Scientist: The target is a VapC family toxin from a type II toxin-antitoxin system of Alphaproteobacteria, possibly one domain of it.

Target sequence: MLLLDTCAVIWIAHGDPIRRPASGALTEPSRPDLAIFVSPMTAWEIAMLAAKNRISLSLNPEIWFDRFCALPGVTLARMPPSVLVASCSLPGSPPADPVDRILAATARAFGYTLVTRDRRLLDYGAEGHVRAMEC

Starting binder, a 76-residue minibinder: SYEMTRRERREMQALYAGLVYLFYRSAGPGGVEAVRALIRKYLAKSSPEEREIFAEELARNYPRLFEIYEEVLREQ

Predicted structure:
């Protein structure tokens, strides 16, 4: 089960083809289920980036995110208070950014694999505290 | 209530084609069956206009995924 970070969502949205397959295939070959998760924090990040003119959306960000979550195989990840609390006490050398911490805590709590280009999240995954793959 | 324009629908379908491709490229040999299952879900919910755009995006940008898409269509 995959959890996309905001950069992965934006990168796909800009139409650049995925060029590098994920190494260490974490999707089991015998499981036909497609499960792609997106965090509520991605809605916030996309809205902030659009407000700062760092990205351009043809839709209001709330509508855009709602439509994205409605795509087949895409699910909005839960973000209960326990995940938010856990993000403040992650083991090892977690990233400093609050959104990165919440994504890592979400992936740990629900067994997701993070899909990211963020070096800090990839480095944290290399420590073994969360499963991560580069997109 | 908000209805997406034709342009907005095109952008969303192109995004979805890329997302399905991400999953295809991330999966091992057995992952093709998961991609087929996803395409079946897509076909069950998509409009004819959405399918046309999605197919165009796959054919243009993701030809190996387009071949899988066509196989699923023939099974319908």
């Amino acid at each position: 089960m995959l959890l996309l970070d905001t950069c992965a969502v934006i990168w796909i949205a800009h139409g650049d083809p995925i060029r590098r397959p994920a190494s260490g295939a974490l999707t089991e070959p015998s499981r036909p289920d497609l499960a792609i998760f997106v965090s509520p924090m991605t809605a916030w990040e996309i809205a902030m980036l659009a407000a700062k003119n760092r990205i351009s959306l043809s839709l209001n960000p709330e509508i855009w995110f709602d439509r994205f979550c409605a795509l087949p195989g895409v699910t909005l990840a839960r973000m209960p208070p326990s995940v938010l609390v856990a993000s403040c006490s992650l083991p090892g050398s977690p990233p400093a950014d609050p959104v990165d911490r919440i994504l890592a805590a979400t992936a740990r709590a629900f067994g997701y694999t993070l899909v990211t280009r963020d070096r800090r999240l990839l480095d944290y995954g290399a420590e073994g505290h969360v499963r991560a793959m580069e997109c | 209530s908000y209805e997406m324009t034709r342009r907005e629908r095109r952008e969303m379908q192109a995004l979805y084609a890329g997302l399905v491709y991400l999953f295809y490229r991330s999966a091992g040999p057995g992952g093709v069956e998961a991609v087929r299952a996803l395409i079946r879900k897509y076909l069950a919910k998509s409009s004819p206009e959405e399918r046309e755009i999605f197919a165009e995006e796959l054919a243009r940008n993701y030809p190996r995924l387009f071949e899988i898409y066509e196989e699923v269509l023939r099974e319908q």

How does it sit?

Colleague: All structures here are computed, and every rise, fall or lack of change is likewise an estimate, never a measurement. The binder's first helix makes most of the contacts. Its M12, L15 and L19 lie on a nonpolar target surface that includes I12, I36, W64 and F68. Binder Y16, L38 and Y42 gather around the target's loop residue P72. Each trial alters the template, meaning the best design so far.

Scientist: What does E8F do? That first-helix glutamate rests on target S58 and L59.

Colleague: It is predicted to be tolerated, with no gain, so the template stays. The ring meets target L59, W64 and R67, but the binder shifts and its Y2 and M4 lose contacts, perhaps cancelling any benefit.

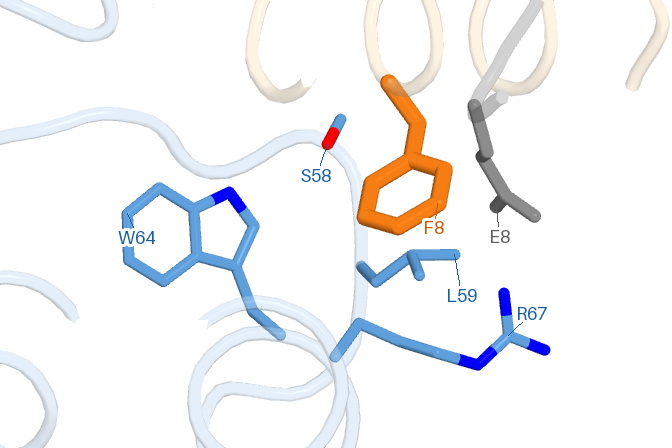
E8F near target S58, L59, W64 and R67, with the old side chain gray, the new one orange and target residues blue. The close-ups each come from a single predicted structure, whose polar contacts are dashed; the text counts only contacts that most of the models share.

Scientist: And Y16I with A27Q? Y16 lies against target L71 and P72 and hydrogen-bonds to the P72 backbone, while A27 grazes target T27.

Colleague: Predicted affinity decreases sharply, and no reliable pose emerges. Isoleucine cannot make that side-chain hydrogen bond, though the pairing leaves the blame uncertain.

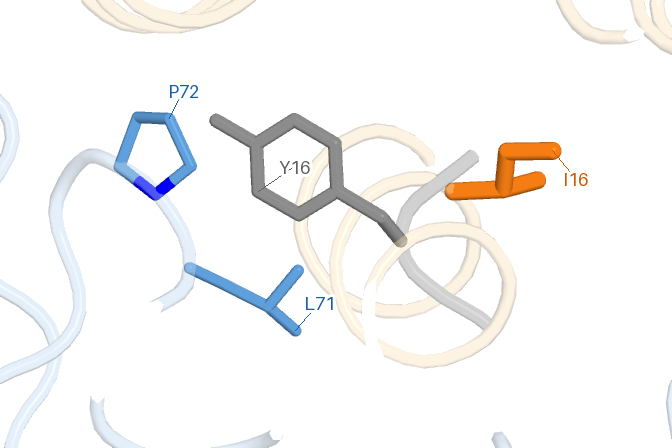
Y16I, laid onto the earlier design's pose, beside target L71 and P72.

Scientist: What about L22V, where the first helix touches target I18?

Colleague: By the model, it is about as likely to bind, and is not adopted. Valine contacts target W11 and I12 instead, so either nonpolar side chain seems to find a partner.

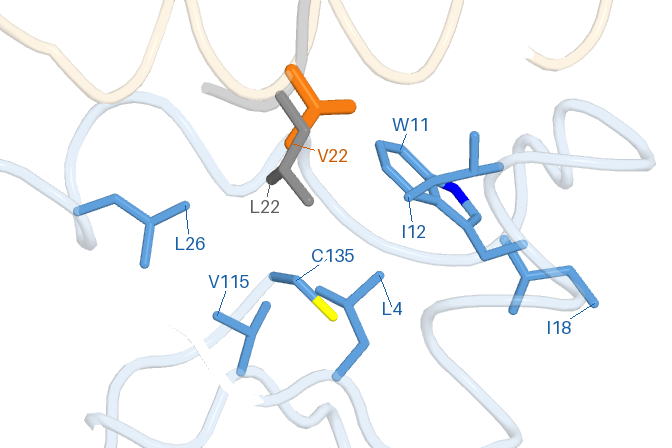
L22V among target residues including W11, I12 and I18.

Scientist: Suppose Y16V alone replaces the tyrosine on target L71 and P72?

Colleague: That is predicted to be very damaging. The binder has no dependable placement, probably because valine lacks both the ring's reach and its hydroxyl.

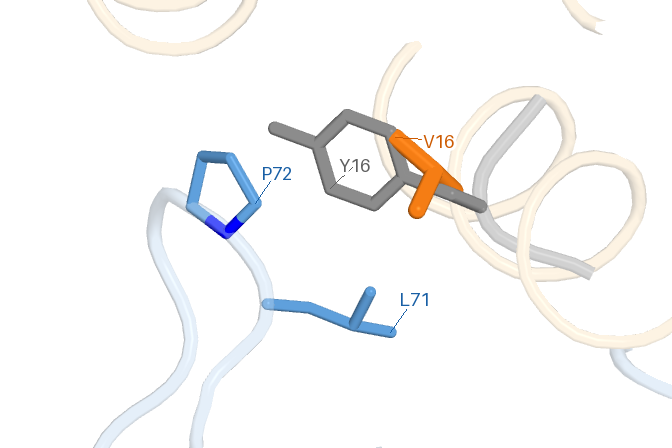
Y16V beside target L71 and P72.

Scientist: How does L38Y fare? This second-helix leucine sits against target L34 and P72.

Colleague: It is far inferior by the score. The pose is uncertain, but a tyrosine may be too bulky for the space between the helix and those loops.

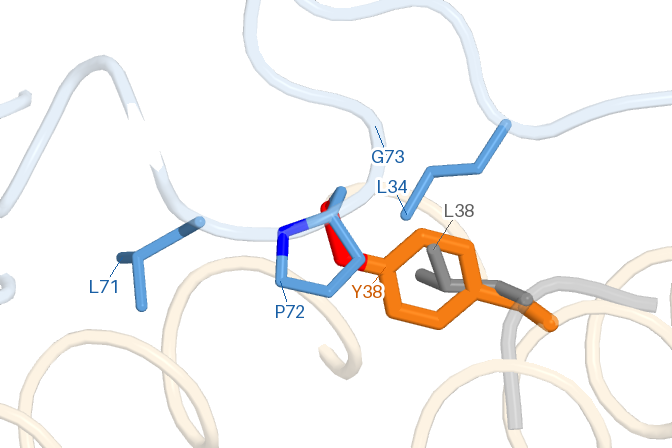
L38Y with target L34, L71, P72 and G73.

Scientist: Take M12F with F23L. M12 contacts target W64, R67, F68 and L71, and F23 contacts target L34 and I36.

Colleague: Predicted affinity holds steady, and the template stands. F12 keeps the same partners, while L23 keeps its own and adds target A35. Both sites appear to accept another sizeable nonpolar residue, at least together.

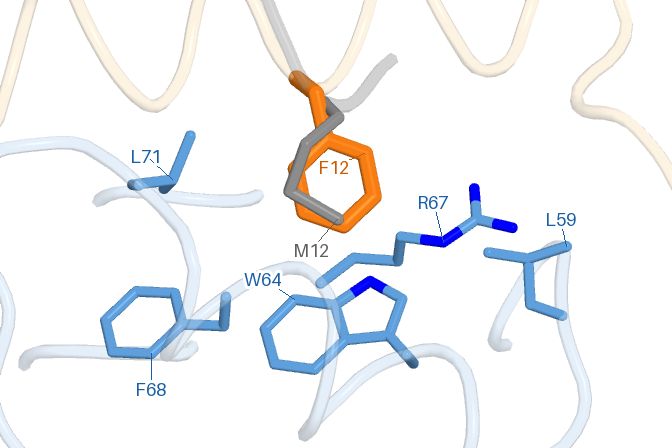
M12F with target L59, W64, R67, F68 and L71.

Scientist: What happens with S26Y? Late in the first helix, the serine only brushes target A22 and M133.

Colleague: The change is predicted to be neutral and is left behind. Tyrosine reaches target L2, V115, M133 and C135 and hydrogen-bonds to the backbone of E134 and C135. Those added contacts don't explain the flat result.

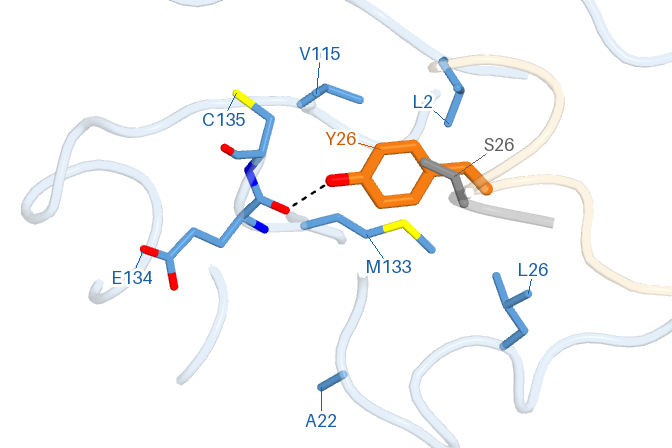
S26Y with target residues including L2, V115, M133, E134 and C135.

Scientist: And K41E, at a second-helix lysine that scarcely reaches target P72?

Colleague: It is predicted to boost binding, and becomes the template. Glutamate settles against P72, but no salt bridge appears. The reversed charge might suit the surroundings, though the contacts say little about why.

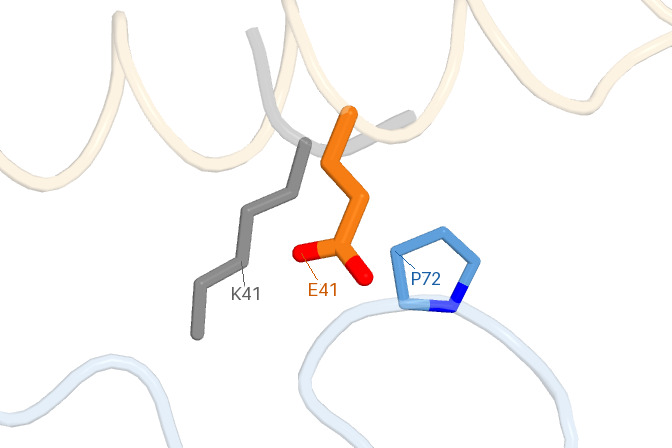
K41E beside target P72.

Scientist: What of E8A with Y16K? E8 now hydrogen-bonds to target S58 and the backbone of S58 and L59, and Y16 still holds L71 and P72.

Colleague: The pair is much less likely to bind, by the model, and gives no trustworthy pose. Alanine forfeits those bonds, and lysine brings charge to a nonpolar patch. Either could be responsible.

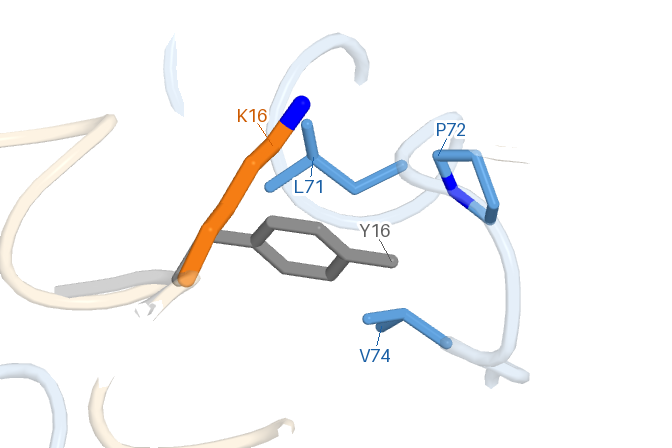
Y16K, laid onto the earlier design's pose, near target L71, P72 and V74.

Scientist: How about Y16Q, at that same contact with target L71 and P72?

Colleague: It is predicted to diminish binding greatly. Glutamine still touches P72 and bonds to its backbone, but loses L71. I infer that the hydrogen bond is not enough without the ring's broad packing.

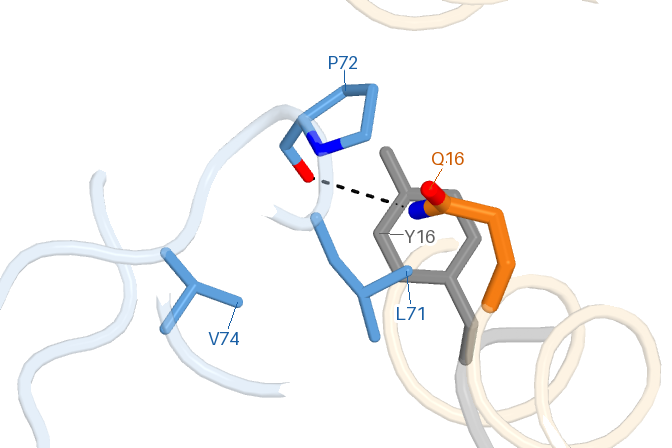
Y16Q near target L71, P72 and V74.

Scientist: Consider R25N with E41D. Binder R25 leans on target P21, and E41 on target P72.

Colleague: Predicted affinity decreases. N25 has no lasting contact, D41 hardly reaches P72, and the binder shifts, costing its E8 the bonds to target S58 and L59. Both replacements are shorter, so reach may matter, but their effects can't be separated.

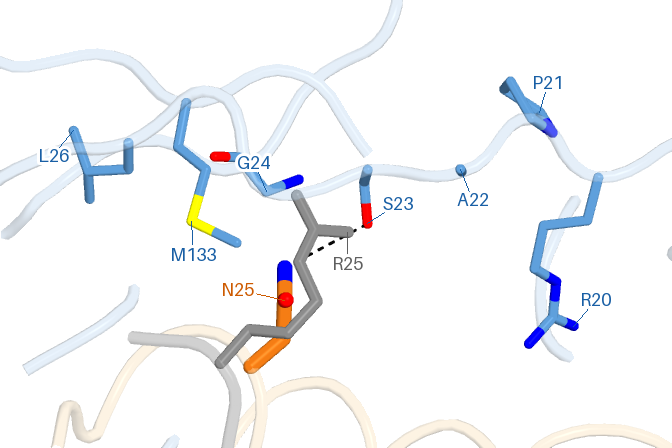
R25N near target residues including R20, P21 and A22.

Scientist: What does L15K do? In this template, that leucine nestles against target A8, W11, W64 and F68.

Colleague: The model makes it far less likely to bind, with no convincing pose. Burying a charge among those nonpolar residues is probably costly.

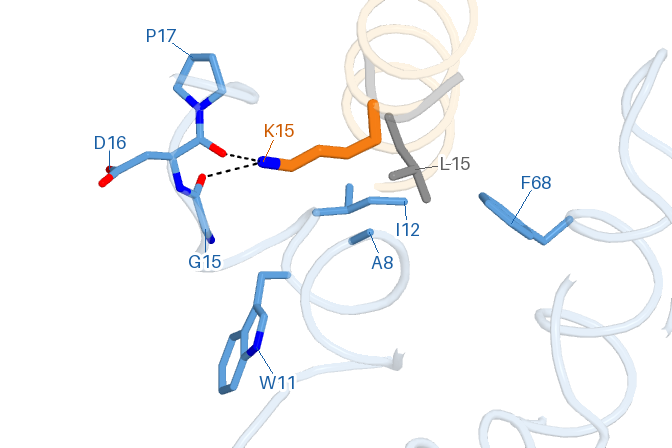
L15K with target residues including A8, W11, I12 and F68.

Scientist: And F23I with A34R? F23 rests on target D33, L34 and I36, while A34, in the second helix, just skims target P32 and L34.

Colleague: Together they are predicted to be advantageous, and both enter the template. I23 contacts target I36, and R34 hydrogen-bonds to the target's L34 backbone. Binder R7 also gains a bond to target S56. Arginine's reach to the loop may help, but neither change can take the credit alone.

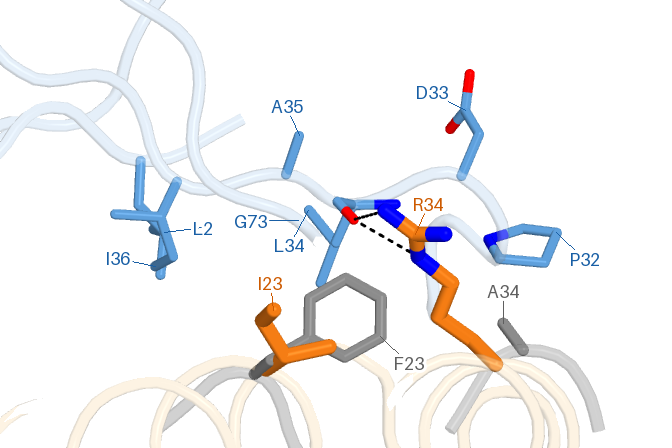
F23I and A34R with target residues including P32, D33, L34 and I36.

Scientist: What about R7Q with L19Y? R7 makes that bond to target S56, and L19 lies on target L4, I36 and F68.

Colleague: This variant is greatly inferior by the score and has no settled pose. Tyrosine may crowd the leucine's site, or glutamine may fall short of S56.

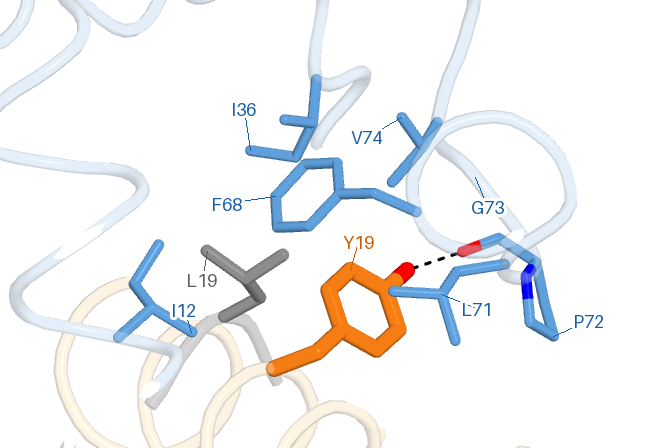
L19Y with target residues including I12, I36 and F68.

Scientist: How does L15H fare? The leucine now touches target V9, I12, A13, W64 and F68.

Colleague: Predicted affinity falls steeply, and the placement is unreliable. Histidine's polar ring seems poorly matched to this greasy hollow.

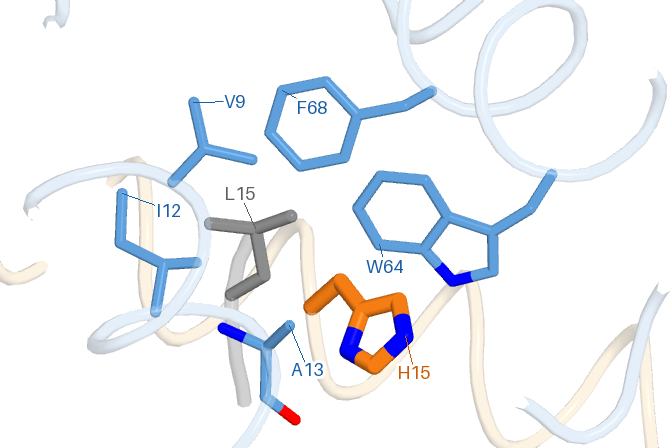
L15H among target V9, I12, A13, W64 and F68.

Scientist: And L15W, facing the same target residues?

Colleague: It is predicted to be severely damaging, with no credible pose. Tryptophan is largely nonpolar but much bigger, suggesting that fit matters here as well as polarity.

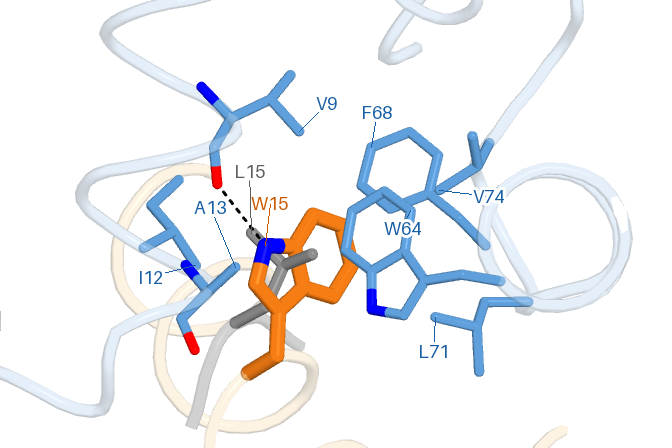
L15W with target residues including V9, I12, W64 and F68.

Scientist: What comes of Y16W with Y21F? Y16 has its grip on target L71 and P72, and Y21 rests on target I18.

Colleague: The pair is predicted to diminish binding heavily, leaving the pose in doubt. Tryptophan's different shape may not reproduce tyrosine's packing and hydrogen bond, though losing the Y21 hydroxyl could contribute.

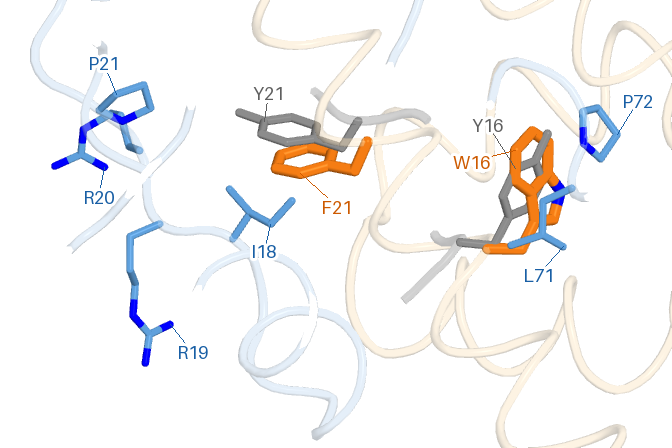
Y16W and Y21F with target residues including I18, P21, L71 and P72.

Scientist: What about Y2E? In the binder's N-terminal loop, Y2 touches target I63 and makes a backbone hydrogen bond with target R67.

Colleague: Predicted affinity increases, and the template takes the change. E2 keeps the backbone bond and gives up I63, while binder R34 gains contact with target D33. A negative charge near R67 may be favorable, although no salt bridge is seen.

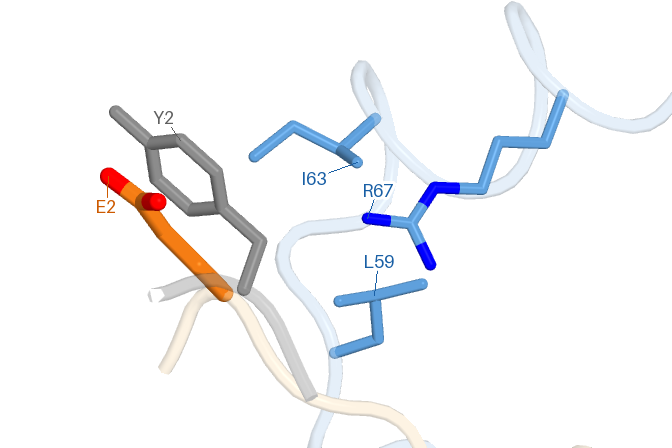
Y2E near target L59, I63 and R67.

Scientist: And E8L with L15Q? E8 touches target L57 and S58 and bonds to the backbone of S58 and L59. L15 fills the hollow by target W64 and F68.

Colleague: By the model, binding becomes far less likely, and no pose is dependable. Leucine cannot make glutamate's bonds, and glutamine puts a polar group in the hollow. The other substitutions at 15 make me suspect L15Q, but it isn't isolated.

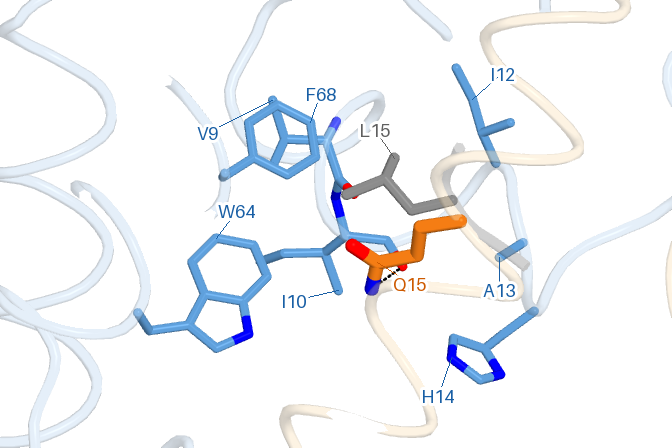
L15Q with target residues including V9, I12, A13, W64 and F68.

Scientist: Which design is best overall?

Colleague: The one carrying Y2E, F23I, A34R and K41E. It is far superior to the start by the score, and its interface is predicted with confidence.

Final sequence: SEEMTRRERREMQALYAGLVYLIYRSAGPGGVERVRALIREYLAKSSPEEREIFAEELARNYPRLFEIYEEVLREQ

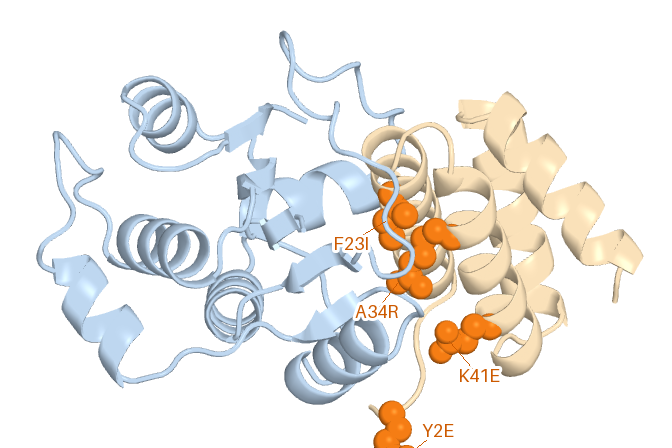
The final complex, with the target pale blue, the binder pale orange and the side chains that differ from the start as orange spheres.

Scientist: So what does this target want from a binder?

Colleague: The predictions favor a nonpolar helix face fitted to the surface around target I12, I36, W64 and F68. At binder position 15 they favor leucine over charged, polar or much larger residues. At 16 they favor tyrosine, which both covers target L71 and P72 and bonds to the backbone there. Leucine looks safest at 38 and, on weaker evidence, at 19. Positions 12, 22 and 23 allow some nonpolar variation.

Around that core, they favor long charged side chains: glutamate at 2 near target R67, glutamate at 41 against P72, and arginine at 34 reaching the L34 backbone, tested only alongside isoleucine at 23. They argue against shortening 25 and 41 together, against tyrosine at 38, and against assuming that extra contacts, like those of tyrosine at 26, make a better design.